Engineer: The target is adenylate cyclase from unclassified Candidatus Micrarchaeota, possibly a single domain of it: MGVETEVKFAMRSAAFARRLLKKAGARRLGKVSEHNECFDLPGGVLKKRKMLLRLRRDGRVRVTLKLKPGSDRRFKVRTEIEFEASDFAEARRFFEALGFRKWYVYEKKRESWLLAGCRVEVDELYFGAFIELEGSKAAIRKACARLGLKLSEGLTYSYFSLERKSKC

The starting minibinder is: MESLAELIKKQLDKFIKEGTTDVEELIKNGEELVKIRDEYRKKIGKPLSEEELSEYAILSIQYLVEKMKLKRAAQ

Structure prediction before any mutation:
Amino acid sequence: MGVETEVKFAMRSAAFARRLLKKAGARRLGKVSEHNECFDLPGGVLKKRKMLLRLRRDGRVRVTLKLKPGSDRRFKVRTEIEFEASDFAEARRFFEALGFRKWYVYEKKRESWLLAGCRVEVDELYFGAFIELEGSKAAIRKACARLGLKLSEGLTYSYFSLERKSKC
Amino acid sequence: MESLAELIKKQLDKFIKEGTTDVEELIKNGEELVKIRDEYRKKIGKPLSEEELSEYAILSIQYLVEKMKLKRAAQ
């Protein structure tokens, strides 16, 4: 169990984001492709409580339960419960046996970087490219300054919400 | 009459004592929790409340988390 603090920024492209990070002297950690499935009970039980149950495969299989975010407007601050599962299909079957159903699926390519003690993720989805900064609020502010990003333009939306906005 | 949450907690206590990490048995245990939920709904004669559904969801996820931790630790 841990507290996650993060903020997103829309990027023109993944290449543009990578160029910003290189210019800032960030250290590249690696790149993965992610398959993500989000689950809920009928009627959106978790969604109504601002919770998220997600099953992710990116070379590992991880189950994540995100709790209701805090009230901070600049940062998305959430407690997360996360553990590694041995098999994606087994985890999905177990969710389904409990009555959960998949309601959202998304794919993304994630390139991970480190800058000023902040984890910086370059995310590429079919509808756009983003940078996610995760760390302490102080580390995120420092990384933003080095990247020339204005925290006032940061986003706290989920990728589900960002996808819906892209279709307006 | 016991609440849905009390019924689910009692059943989870039994599952935890059994200590299984076999995936087919864990799936059967999940189906048993669904049966308890559905029988409760039938007894009350109306749809489950938002609170009852939330409690069921949270307890079910806690069970999954606990069992997946045990499976990982056994490896």

Analyst: Every structure here is modeled, and every verdict on binding is a prediction drawn from the modeled interface, not a measurement.

Engineer: What does the first trial, Tyr56→Val in the binder's third helix, do?

Analyst: Predicted binding is reduced. Tyr56 rests against target Leu41 and hydrogen-bonds to the backbone of target Leu98. Valine lacks both the reach and the hydroxyl, a plausible cause, though the variant cannot be placed reliably on the target.

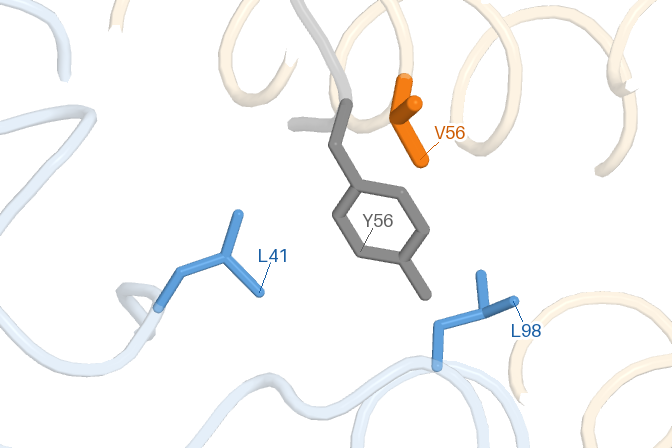
Tyr56→Val near target Leu41 and Leu98, with the old side chain gray, the new one orange and target residues blue. Throughout, dashed lines are the polar contacts of just the one model drawn; the text goes by what most predictions agree on, which may be fewer bonds.

Engineer: And Tyr56→Ile?

Analyst: It is also a poorer predicted binder, with no dependable pose. Isoleucine is larger than valine, but its side chain still cannot supply the hydrogen bond to target Leu98. The starting design remains the parent sequence.

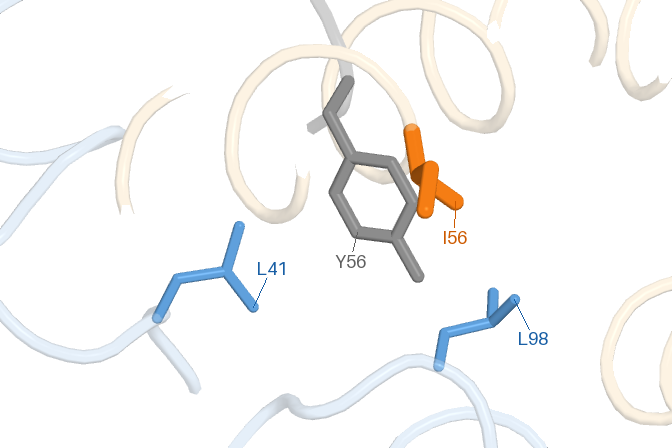
Tyr56→Ile beside target Leu41 and Leu98.

Engineer: How does Leu64→Lys, further along that helix, fare?

Analyst: It is predicted to be damaging. Leu64 sits among target Phe83, Phe94, Phe95 and Leu98. The lysine's placement is uncertain, but burying a charge in such a hydrophobic patch is probably costly.

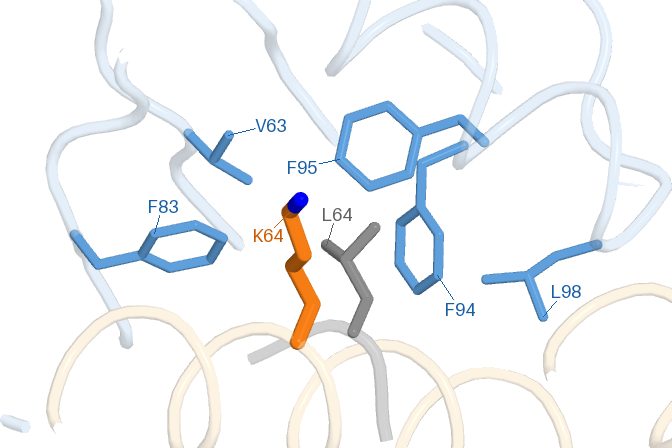
Leu64→Lys with target Phe83, Phe94, Phe95 and Leu98.

Engineer: What about Val34→Lys in the second helix?

Analyst: The calculation favors it, and it enters the parent sequence. Like valine, lysine touches target Leu98, although its charge lies near the similarly charged target Arg101. Binder Lys69 gains contact with target Phe83, while binder Ile27 loses target Ala97. These mixed changes do not clearly explain the gain.

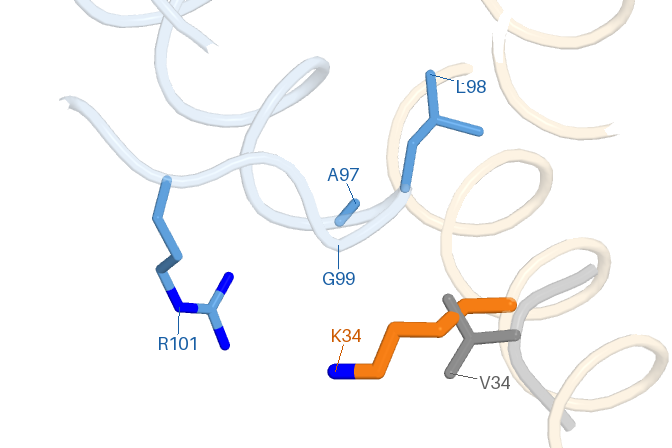
Val34→Lys with target Ala97, Leu98, Gly99 and Arg101.

Engineer: And Ile27→Leu in the same helix?

Analyst: Predicted binding is greatly reduced. In the parent sequence, Ile27 lies against target Arg93 and Phe94, whereas the variant has no trustworthy pose. The two side chains differ only in branching, which suggests that shape matters here.

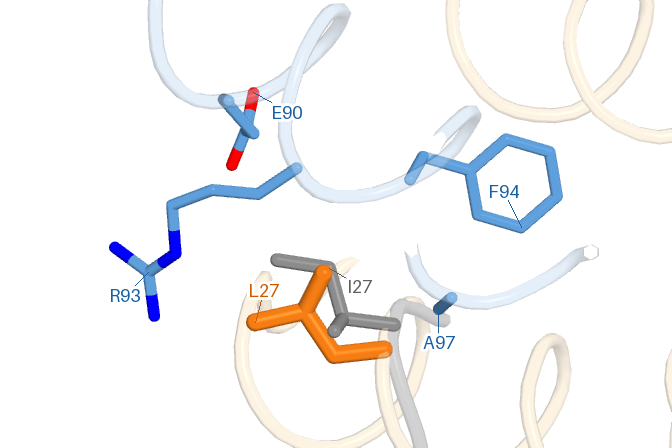
Ile27→Leu with target Glu90, Arg93, Phe94 and Ala97.

Engineer: What happens with Tyr56→Met?

Analyst: It is strongly disfavored by the calculation. Tyr56 here touches target Leu41 and Leu98 and bonds to the latter's backbone, while methionine leaves the pose unresolved. Together with valine and isoleucine, this implies that hydrophobicity alone cannot replace the ring and its hydroxyl.

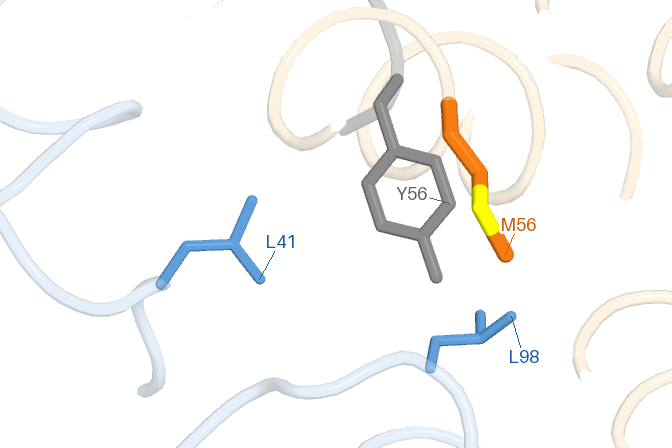
Tyr56→Met beside target Leu41 and Leu98.

Engineer: How about Leu70→Ala in the third helix?

Analyst: This is predicted to be advantageous and is carried forward. Neither residue makes lasting contact with the target, so contacts offer no explanation. Alanine's preference for helices might help the binder itself.

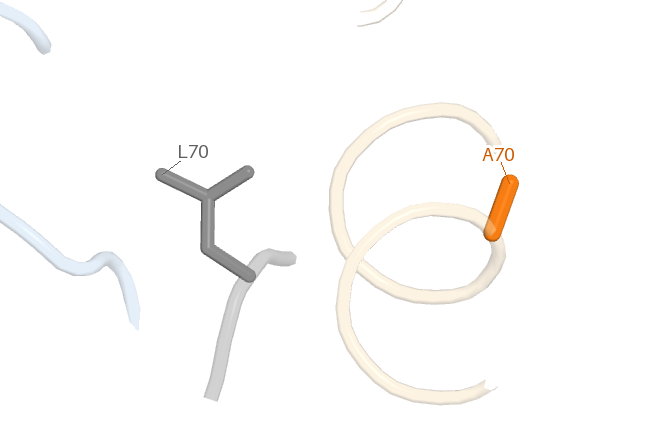
Leu70→Ala, with the old binder laid onto the new pose and no target residue close enough to draw.

Engineer: What does Leu33→Phe do in the second helix?

Analyst: It gives a much poorer predicted binder. Both residues meet target Leu98, so the contacts do not account for the drop. The rigid ring may fit badly in a space that suits leucine.

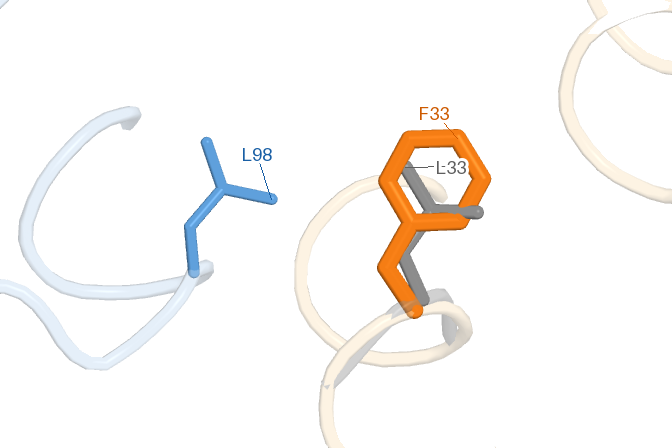
Leu33→Phe next to target Leu98.

Engineer: And Ile61→Tyr in the third helix?

Analyst: It is computed to be unfavorable. Ile61 contacts target Leu65 and Phe100. Tyrosine reaches target Leu53, Val63, Leu65, Ile81, Phe83 and Phe95 and hydrogen-bonds to the backbones of Leu65 and Ile81, while binder Lys34 picks up target Gly99. The wider contact may reflect crowding, or may fail to repay burying a hydroxyl.

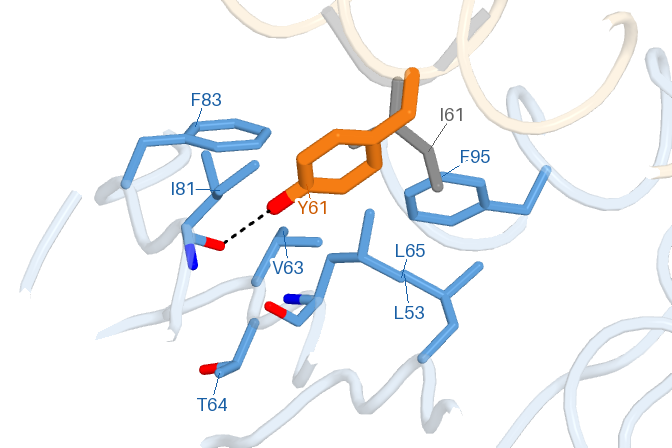
Ile61→Tyr among target Leu53, Val63, Leu65, Ile81, Phe83 and Phe95.

Engineer: What about Val65→Lys, a turn further on?

Analyst: Predicted binding is greatly improved, and this becomes the parent sequence. Lysine keeps valine's contact with target Phe83. Elsewhere, binder Lys34 gains target Gly99, and binder Glu50 settles against target Lys48 and Arg49. Lysine may suit the helix better than β-branched valine, laying its hydrocarbon stem on the ring while its charge stays solvated.

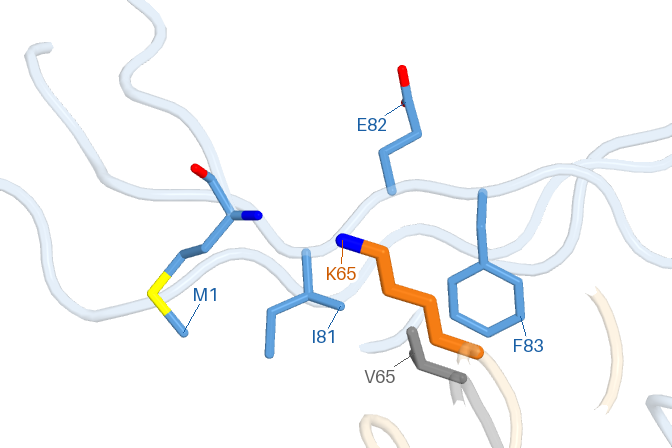
Val65→Lys with target Met1, Ile81, Glu82 and Phe83.

Engineer: How does Leu53→His, early in the binder's third helix, compare?

Analyst: Predicted binding is essentially unchanged, so leucine stays. Leucine touches target Leu41 and Val45, histidine only Val45. Binder Glu50 loses its packing and salt bridge with target Lys48, and binder Ile58 loses target Leu65, apparently at little net cost.

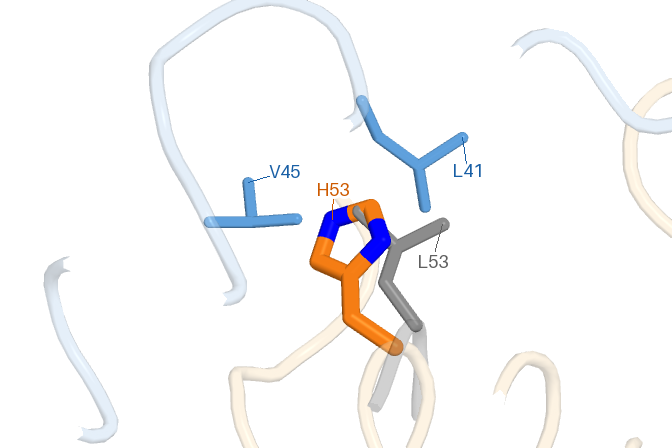
Leu53→His beside target Leu41 and Val45.

Engineer: And nearby Glu51→Tyr?

Analyst: It is predicted to be tolerated, without a gain that would carry it forward. Either side chain leans on target Arg49, suggesting that this contact does not require a negative charge.

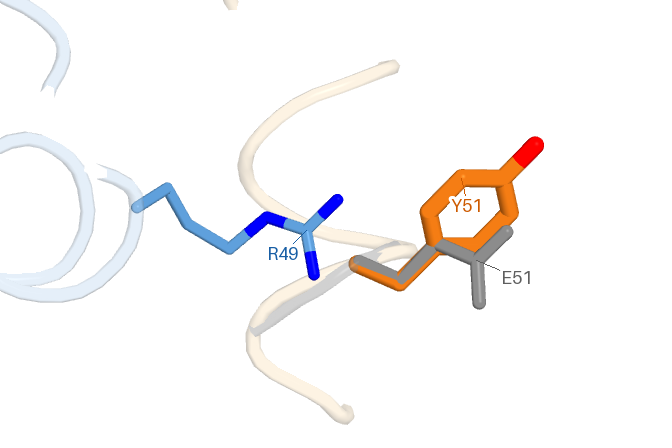
Glu51→Tyr next to target Arg49.

Engineer: What comes of Ala57→Phe in the same helix?

Analyst: The calculation disfavors it. Alanine only grazes target Leu46, Leu65 and Phe100, whereas phenylalanine presses on target Leu41, Val45, Leu46 and Phe100. Binder Ile58, Leu64 and Met68 gain target Ile81, Phe95 and Glu90 respectively, but binder Glu50 loses target Lys48 and binder Leu53 loses target Leu41. The ring may be shifting how the helix sits.

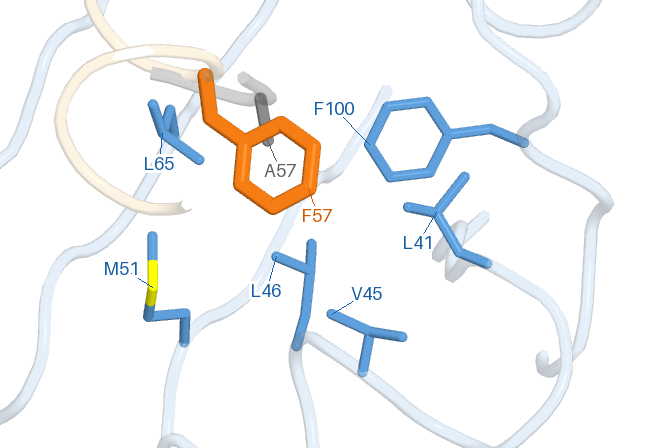
Ala57→Phe among target Leu41, Val45, Leu46, Leu65 and Phe100.

Engineer: What about Lys65→Ile?

Analyst: That mutation is predicted to be highly damaging. Isoleucine keeps target Phe83 and adds Ile81. Binder Tyr56 gains target Leu41, and binder Ile61 gains target Leu46 and Phe100, but binder Ile27, Lys34 and Glu50 lose packing against target Phe94, Gly99 and Lys48 respectively. Since valine also trails lysine, a β-branched hydrophobic residue seems ill suited here.

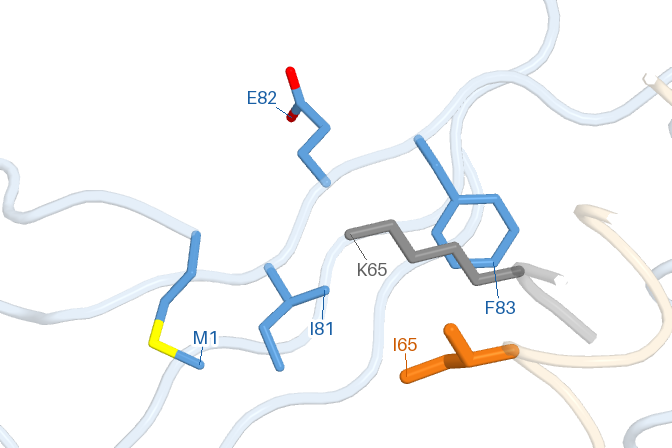
Lys65→Ile with target Met1, Ile81, Glu82 and Phe83.

Engineer: And Ile8→Val in the first helix?

Analyst: It is computed to be about neutral and is not kept. Neither residue steadily engages the target, which fits the lack of effect.

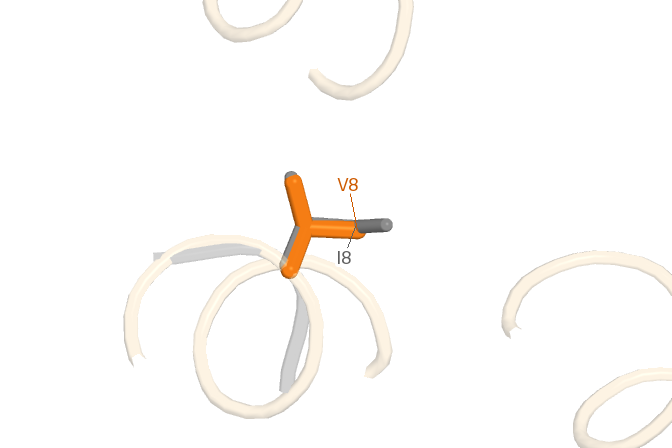
Ile8→Val, with no target residue near enough to draw.

Engineer: How does Gly30→Ala in the second helix turn out?

Analyst: Predicted binding stays about the same, and glycine remains. Alanine turns a faint touch on target Phe94, Ala97 and Leu98 into packing, while binder Lys71 loses its salt bridge to target Glu90. The effects may cancel.

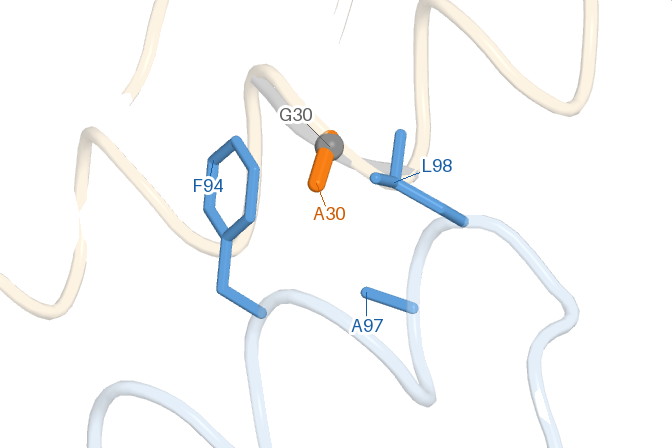
Gly30→Ala facing target Phe94, Ala97 and Leu98.

Engineer: What does Leu53→Phe do in the binder?

Analyst: It is predicted to be tolerated, leaving the parent sequence as it is. The ring keeps leucine's contacts with target Leu41 and Val45. As with histidine, the salt bridge from binder Glu50 to target Lys48 disappears without evident penalty.

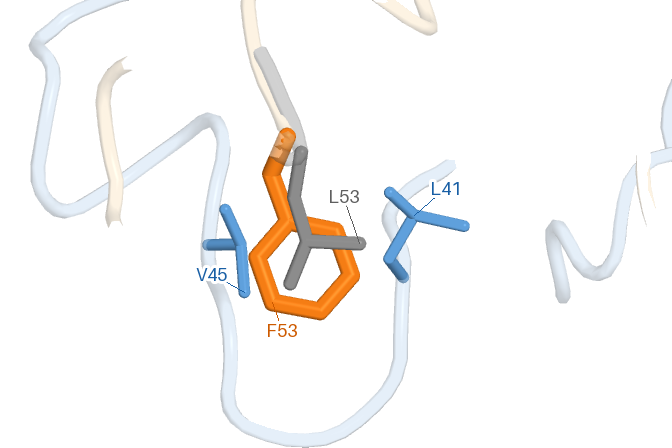
Leu53→Phe beside target Leu41 and Val45.

Engineer: And Glu50→Trp, early in the third helix?

Analyst: The calculation has no clear preference, so glutamate stays. Tryptophan likewise lies against target Lys48 and Arg49 but cannot form the salt bridge to Lys48, again suggesting that this bridge is dispensable.

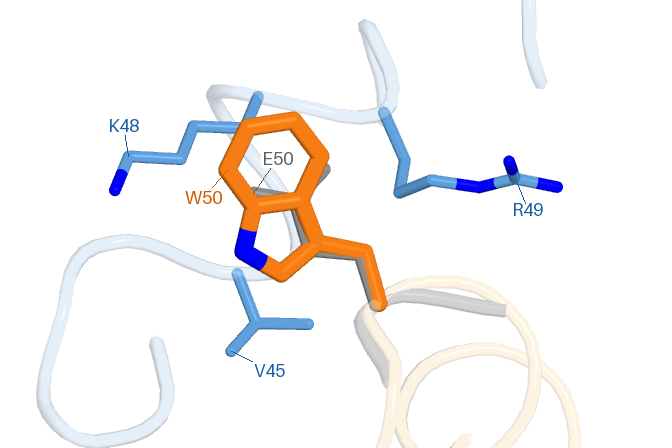
Glu50→Trp with target Val45, Lys48 and Arg49.

Engineer: Which design ranks highest overall?

Analyst: The one carrying Val34→Lys, Leu70→Ala and Val65→Lys. It is a far better predicted binder than the start, and its interface is modeled with confidence.

Its sequence is: MESLAELIKKQLDKFIKEGTTDVEELIKNGEELKKIRDEYRKKIGKPLSEEELSEYAILSIQYLKEKMKAKRAAQ

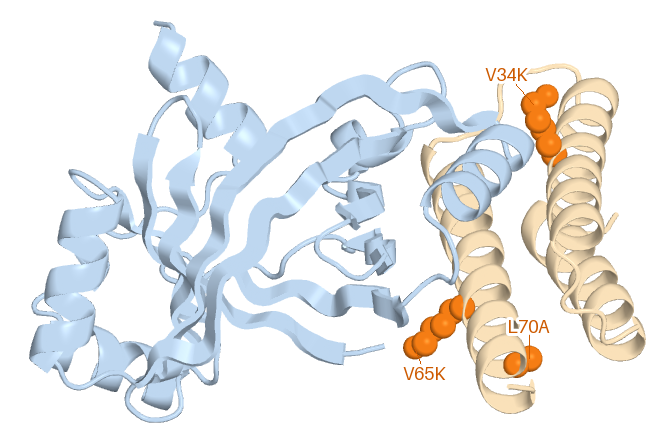
The final complex, with the target pale blue, the binder pale orange and side chains that differ from the start as orange spheres.

Engineer: So what does this target want from a binder?

Analyst: The predictions favor closely fitted hydrophobic side chains on the binder's second and third helices. Binder Ile61 and Leu64 cover the patch formed by target Leu53, Leu65, Phe83, Phe94 and Phe95. Binder Ile27 fits against target Arg93 and Phe94, and binder Leu33 against target Leu98. Binder position 56 prefers tyrosine, which can bond to the backbone of that same leucine, and position 57 prefers small alanine to phenylalanine.

The calculation also favors lysine at binder positions 34 and 65, lying against target Leu98 and Phe83 respectively, and alanine at 70. Polar contacts, such as binder Glu24 with target Arg93 and binder Ser54 with target Arg49, flank this core, though no trial tests those two. Binder positions 8, 30, 50, 51 and 53 accept the substitutions tried.

The predictions argue against a positive charge at binder position 64, aromatic bulk at 33, 57 or 61, leucine at 27, aliphatic replacements at 56, and valine or isoleucine at 65. Fit appears to matter more to predicted binding than how many target residues a side chain touches.